# Side-chain recognition between a nanobody and a bacterial cupin

The nanobody covered a patch of β-strands and adjoining loops on a bacterial cupin domain-containing protein. This surface combined a run of small residues, whose backbone lay open to hydrogen bonding, with a mixture of aliphatic, polar and charged side chains. All structures and outcomes described here were predicted by computer, and none was tested experimentally.

Target sequence: MKKIILALGLLTTFVSTGVYAQQSGVKRTDLQRHPLEAVGYETIQARIDLAPGTAVGMHSHPGEEVIYVLEGIFEYQLEGEKPVVLKAGEVLFIPAGKNHSAKNIGTGKASELATYIVRKDKPLLVYKK

Starting nanobody: EVQLVESGGGVVQPGGSLRLSCAASGFTIRDNSLYWYRQAAGIERELIASINSEGWTYYVDSVKGRFTISRDNSENTMYLQMNSLRAEDTGLYYCAALIFREGDRFGLKYWGQGTLVTVSS

Computed backbone of the complex, before any changes:
């Protein structure tokens, strides 16, 4: 009998990436991650879903973030700057290391596609305070 | 007990003015973003104005130039001054506050009960 049943290790990887619900009403879904030709950098794409009445506090990334709003109404504020209100189809560029917040100011779900261009060996999310 | 209590709603003629108040208790408004929403019959609640802790304001186009949001941190109260009222301004007006939990990672919005504004001739 051959030991081909080692495919169970692959199934456990699917289970270990599980679907634990966020208690905050904020859900991050990782979509793709790739190293860049620029040494030490990678690109990451994630979908960020905010339940009605929820927000992500001030935080930064070790590189740039490019946002495309998929659904709902967001208020983004870069620290020290006037907030912007963006709806589906609208975009935002966040400079490397810039603290910013994202608030769902609509009455339904809000979703964004986030594309990061960041240092590989640093935490993607650095919360202020 | 976070509470927000709206007042100042009523019946007014077109072109008239009203001032809404939103008294907060159980937290201090000083560090929080504050909002006014309205809901007309049969329509989803919509944002109309906001003010953050730094004093930045936002207004939707339909109220810009007619409505003024403000805050009085010493009275723990937010206001909405509504001028040049129109029939389309009729609805329930809700205040809301965005309050961040421990560690300031995630915010959650708290709502008042609403105050009715009726603009009719």
């Amino acid at each position: 009998m051959k030991k081909i049943i080692l495919a169970l290790g692959l199934l456990t990887t699917f289970v270990s990436t599980g679907v634990y619900a966020q208690q905050s009403g904020v859900k991050r879904t990782d979509l793709q991650r790739h190293p860049l030709e620029a040494v030490g950098y990678e690109t990451i794409q994630a979908r960020i879903d905010l339940a009605p009445g929820t927000a992500v506090g001030m935080h930064s990334h070790p590189g740039e973030e490019v946002i495309y709003v998929l659904e709902g109404i967001f208020e983004y504020q870069l620290e020290g700057e006037k907030p912007v209100v963006l709806k589906a189809g609208e975009v935002l560029f966040i400079p490397a290391g810039k603290n910013h917040s994202a608030k769902n100011i609509g009455t339904g779900k809000a979703s964004e596609l986030a594309t990061y261009i960041v240092r590989k060996d640093k935490p993607l999310l650095v919360y202020k305070k | 007990e976070v509470q927000l209590v709206e007042s100042g709603g009523g019946v007014v003629q077109p072109g008239g003015s009203l001032r809404l108040s939103c008294a907060a208790s159980g937290f201090t408004i000083r560090d929080n973003s504050l909002y006014w929403y309205r809901q007309a019959a049969g329509i989803e609640r919509e944002l109309i104005a906001s003010i953050n802790s730094e004093g930045w304001t936002y207004y939707v186009d339909s109220v810009k130039g007619r409505f003024t949001i403000s805050r009085d941190n010493s009275e723990n109260t937010m206001y909405l001054q509504m001028n040049s009222l129109r029939a389309e301004d009729t609805g329930l007006y809700y205040c809301a506050a965005l309050i961040f939990r421990e560690g300031d990672r995630f915010g959650l919005k708290y709502w008042g009960q609403g105050t009715l504004v009726t603009v009719s001739s």

Residues are numbered sequentially along each chain, without an antibody numbering scheme. In the starting model, the binder's CDR3 loop ran along target residues Gly53 to Gly57, while CDR2 met target Gln77 and the stretch from Glu81 to Val85. CDR1 and framework side chains gathered around target Ile105 and Thr107. Each variant was made from, and compared with, the best design up to that point, called the baseline.

1. The variant combining N52L and F106Y scored far below the starting design. In CDR2, Asn52 had formed a hydrogen bond to target Gln77, and in CDR3, Phe106 had rested against target Ser24 and Val26. A leucine side chain cannot form that bond, and tyrosine adds a hydroxyl that needs water or a polar partner. Either edit could have been responsible, and the variant could not be placed reliably on the target.

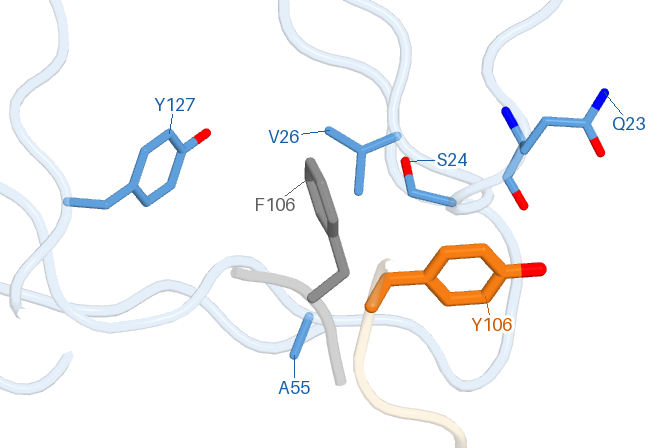
The F106Y edit laid onto the baseline pose near target Ser24, Val26 and Tyr127, with the old side chain in gray, the new one in orange and target residues in blue. Only one of the repeated predictions is pictured each time, with dashes for its possible hydrogen bonds; the text counts only contacts that most of the models share.

2. Together, W56L and Y58F in CDR2 were strongly disfavored by the calculation. Binder Trp56 had lain across target Glu81, Lys82 and Pro83, with binder Tyr58 against target Val85. No dependable binding geometry emerged for the variant. Leucine offers much less flat surface to a proline than an indole does, which may explain the result, although the loss of the tyrosine hydroxyl was not tested separately.

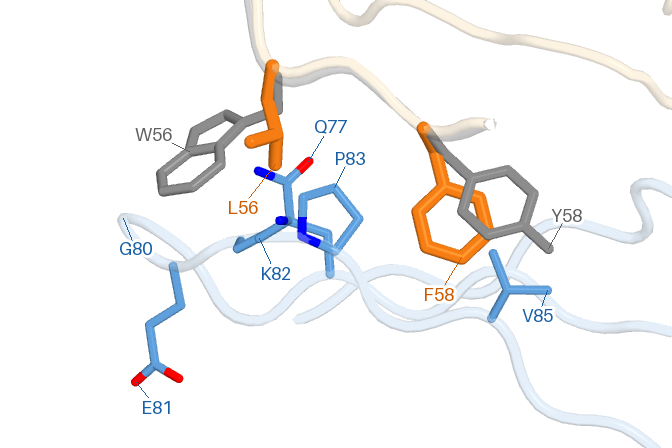
W56L and Y58F superposed on the baseline pose, beside target Glu81, Lys82, Pro83 and Val85.

3. With S50R, also in CDR2, the design scored far below the baseline. The serine had only grazed target Glu75. An arginine near a glutamate might suggest a salt bridge, but the model found no convincing position for this binder. The long side chain probably needed more room than the site allowed.

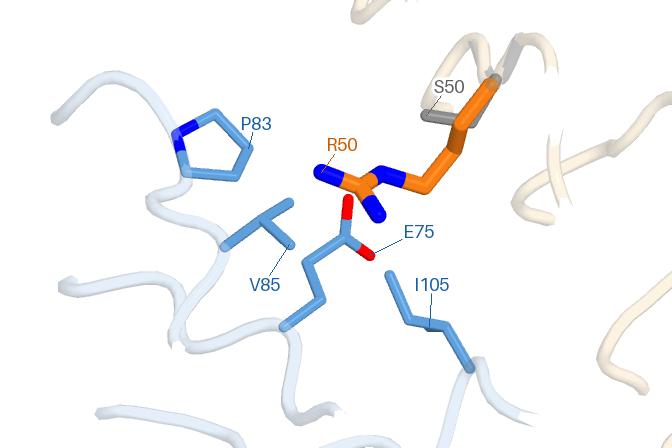
S50R overlaid on the baseline pose, with target Glu75, Pro83, Val85 and Ile105.

4. The CDR3 edit L98Y was strongly favored and became the baseline. Leucine had touched target Ala55 and Lys103. Tyrosine kept those contacts, extended to target Gly53, Thr54 and Asn104, and formed hydrogen bonds with the backbone of Thr54 and Asn104. Its ring appeared to fill the space between two target segments while its hydroxyl linked them. Elsewhere, binder Glu54 lost its hydrogen bond to target Gln77, and binder Lys109 switched its hydrogen bond from the backbone of target Asn104 to that of Gly106.

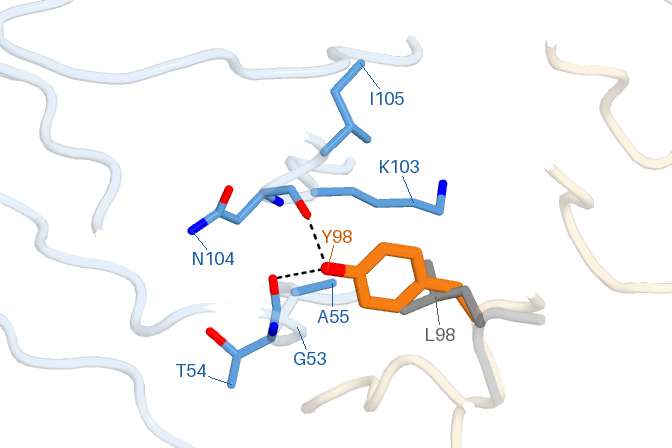
L98Y among target Gly53 to Ala55 and Lys103 to Ile105.

5. Pairing Y35L in CDR1 with T57V in CDR2 gave a variant that scored far below the baseline. Binder Tyr35 had contacted target Ile105 and Glu75, with a hydrogen bond to the latter, whereas leucine reached only Ile105. Binder Tyr98 also lost its packing against target Asn104, while binder Ser33 gained contact with target Lys103. Threonine and valine at position 57 both merely brushed target Lys82, so the loss of Tyr35 seemed the likelier cause, though the edits were not separated.

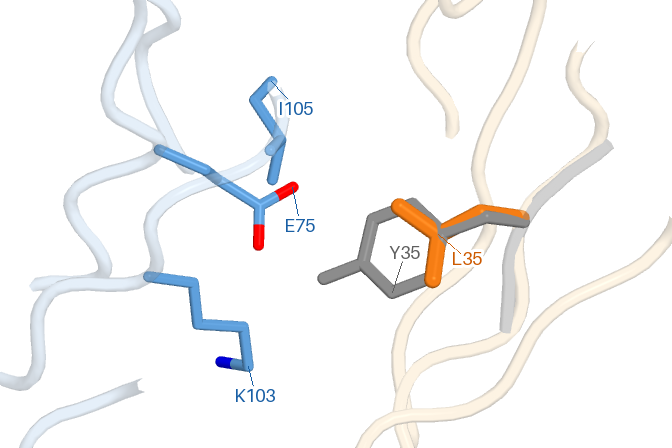
Y35L beside target Glu75, Lys103 and Ile105.

6. The calculation favored R101E with D104G, and both CDR3 edits were carried forward. Position 101 had no persistent target contact before or after, and position 104 stayed at the fringe of target Gly57 and Met58. The contacts therefore did not explain the gain. Altered loop charge or the backbone freedom of glycine may have contributed.

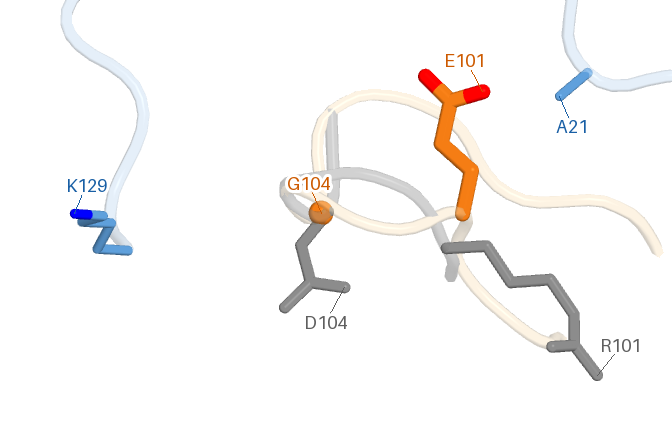
R101E and D104G, shown with target Ala21 and Lys129.

7. A variant bearing Y98E and L108T was heavily disfavored. Binder Tyr98 had bridged the target segments around Thr54 and Asn104, while binder Leu108 had made only glancing contact with target Gly53 and Thr54. The variant's placement was too uncertain to assign new contacts. Putting a carboxylate where an aromatic ring had been was plausibly costly, but a contribution from L108T could not be excluded.

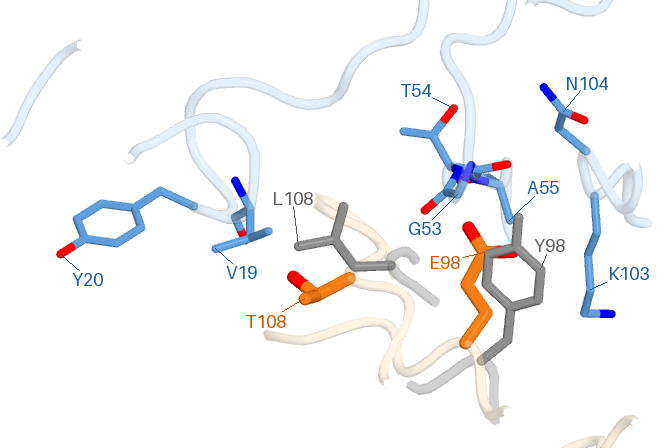
Y98E and L108T laid onto the baseline pose, near target Tyr20, Gly53, Thr54 and Asn104.

8. Y98W scored far below the baseline. Tryptophan kept a hydrogen bond to the backbone of target Thr54 and lay against target Ala55, Lys103, Asn104 and Ile105, but it gave up the Asn104 hydrogen bond and the Gly53 contact. Binder Tyr35 also lost contact with target Ile105, as did binder Phe100 with target Val56. The wider indole apparently disturbed its neighbors without reproducing the bridge made by the hydroxyl.

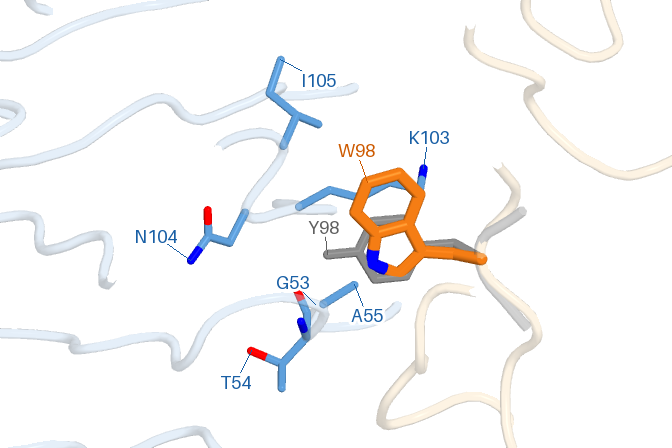
Y98W with target Gly53, Thr54, Ala55, Lys103, Asn104 and Ile105.

9. The edit Y98A was strongly disfavored by the calculation. A methyl group could supply neither the ring's packing nor its hydroxyl's hydrogen bonds to target Thr54 and Asn104, and the complex had no well-defined predicted arrangement. This suggested that the tyrosine helped to locate the whole binder.

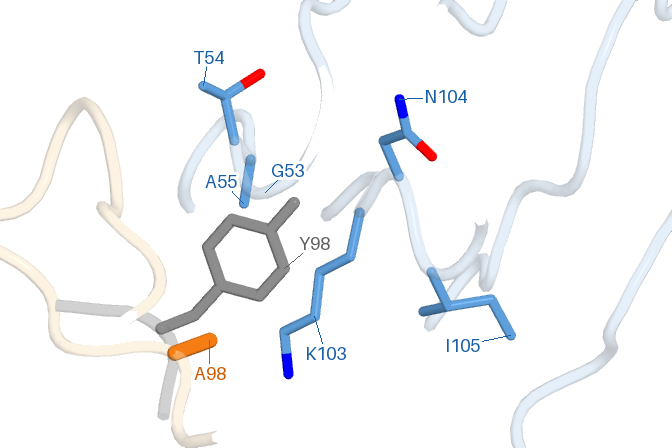
Y98A and the target segments Gly53 to Ala55 and Lys103 to Ile105.

10. G104D, which restored the starting aspartate while keeping binder Glu101, scored below the baseline. Glycine had skimmed target Gly57 and Met58, and aspartate made no lasting contact. This comparison isolated a benefit of Gly104, perhaps through loop conformation, and left the value of Glu101 unresolved.

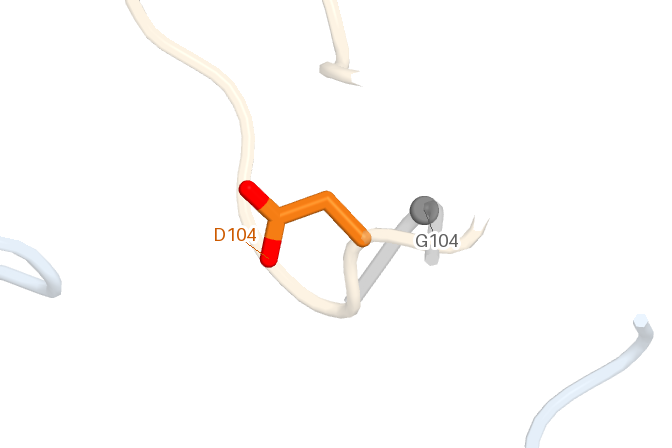
G104D in the binder, with no target residue near enough to be drawn.

11. With G107T in CDR3, the variant scored far below the baseline. Binder Gly107 had shared a main-chain hydrogen bond with target Ala55, and no reliable docking was predicted after the edit. Threonine has the same backbone groups, so its branched side chain probably obstructed the close approach or changed the loop's shape.

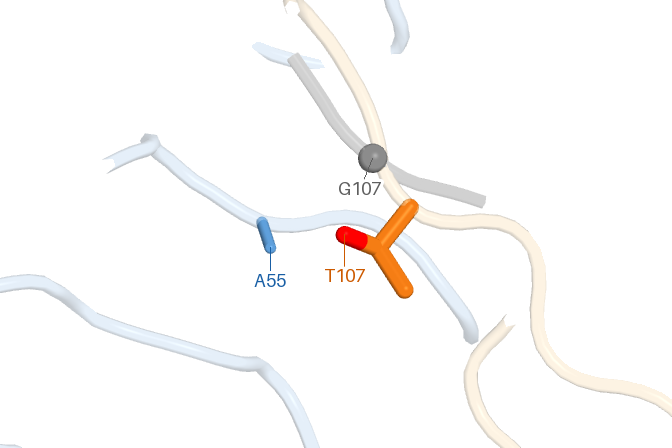
G107T next to target Ala55.

12. K109L in CDR3 scored above the baseline and was kept. Like lysine, leucine lay against target Gly53 and held a main-chain hydrogen bond with it, but the bond to the backbone of target Gly106 disappeared. No new contact accounted for the gain. One possibility is that leucine covered the site with less cost in desolvation and side-chain flexibility.

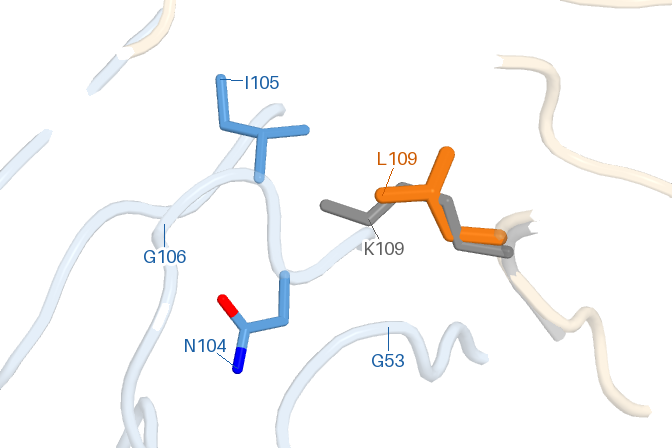
K109L near target Gly53, Asn104, Ile105 and Gly106.

13. Returning to the starting leucine with Y98L was strongly disfavored. Its contacts shrank to target Ala55 and Lys103, and the hydrogen bonds to the target backbone vanished. Binder Tyr35 no longer packed against target Glu75, nor binder Phe100 against target Lys103. The edits retained since variant 4 had evidently not made the tyrosine dispensable.

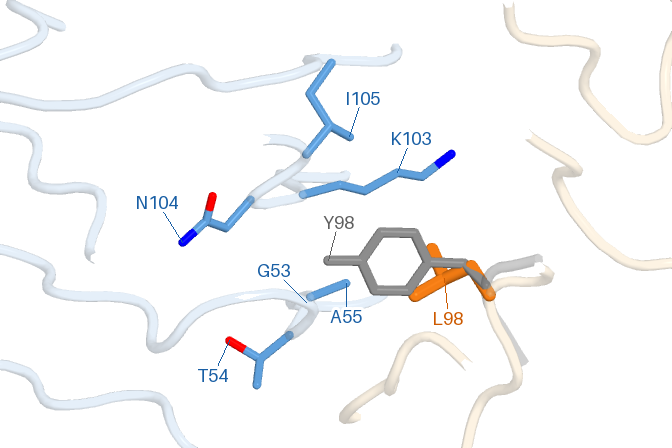
Y98L beside target Thr54, Ala55, Lys103 and Asn104.

14. The combination of T57Q and Y98D scored far below the baseline. The binder adopted a different pose, in which Asp98 formed a salt bridge with target Arg28 in place of the tyrosine's contacts. Binder position 57 lost its marginal contact with target Lys82. The other variants at position 98 pointed to Y98D as the likely cause, although it was not tested alone. An attractive ion pair did not make up for the change in the interface.

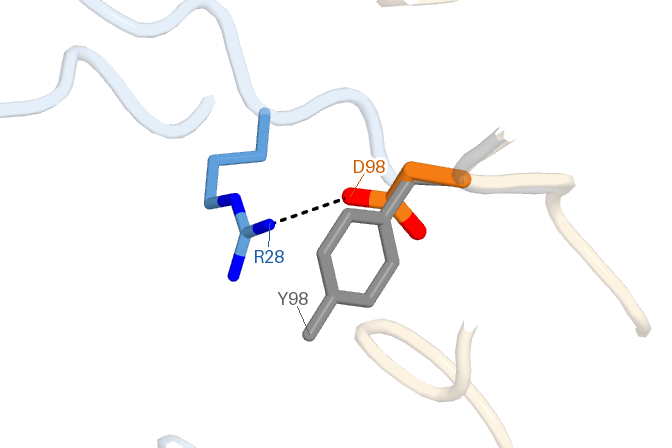
Y98D and target Arg28, with the baseline binder laid onto the new pose.

15. The calculation strongly disfavored G107V. Glycine had paired its backbone with that of target Ala55, whereas the valine variant could not be positioned with confidence. Valine resembles threonine in shape but lacks its hydroxyl, so their similar outcomes suggested a problem of bulk or backbone geometry more than of polarity.

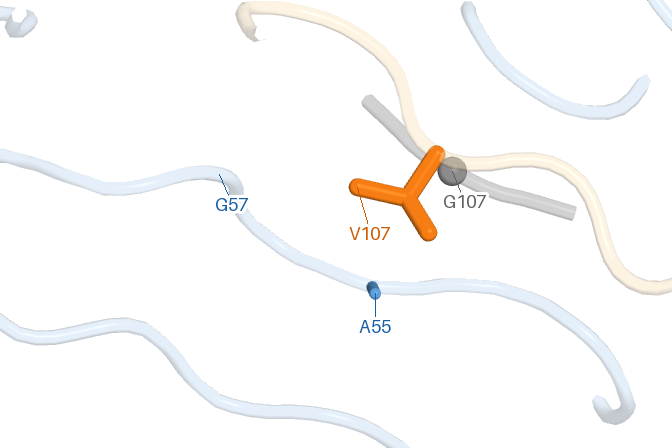
G107V with target Ala55 and Gly57.

The best design overall was variant 12, which carried L98Y, R101E, D104G and K109L. It scored far above the starting nanobody, and its interface was predicted with confidence.

Final nanobody: EVQLVESGGGVVQPGGSLRLSCAASGFTIRDNSLYWYRQAAGIERELIASINSEGWTYYVDSVKGRFTISRDNSENTMYLQMNSLRAEDTGLYYCAAYIFEEGGRFGLLYWGQGTLVTVSS

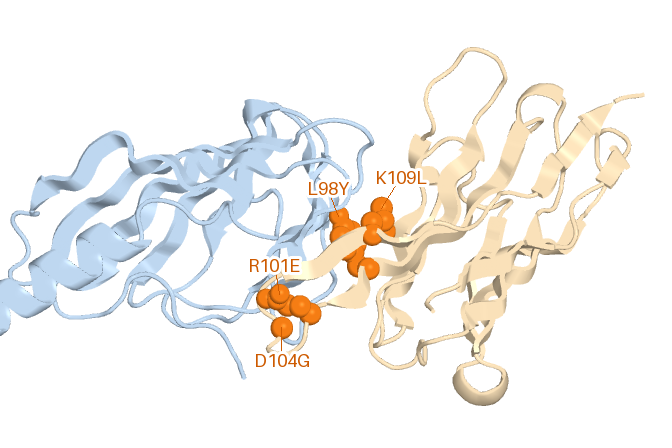
The whole final complex, with the target in pale blue, the binder in pale orange and side chains that differ from the start as orange spheres.

Against this target, the predictions most clearly favored tyrosine at binder position 98, where a ring tipped with a hydroxyl could join the backbones of target Thr54 and Asn104. They also favored glycine at binder positions 104 and 107, and leucine over lysine at 109. The main chain of binder Arg105, Gly107 and Leu109 paired with target Gly57, Ala55 and Gly53, flanked by the aromatic rings of binder Phe100 and Phe106.

Outside CDR3, the predictions supported keeping binder Tyr35 against target Glu75 and Ile105, a polar Asn52 facing target Gln77, and aromatic Trp56 and Tyr58 over target Pro83 and Val85. That evidence, like the evidence for binder Phe106, came only from paired edits, and the framework contacts with target Ile105 and Thr107 were never varied. The calculation disfavored arginine at binder position 50, β-branched residues at 107, and every variant with a smaller, larger or acidic replacement for Tyr98.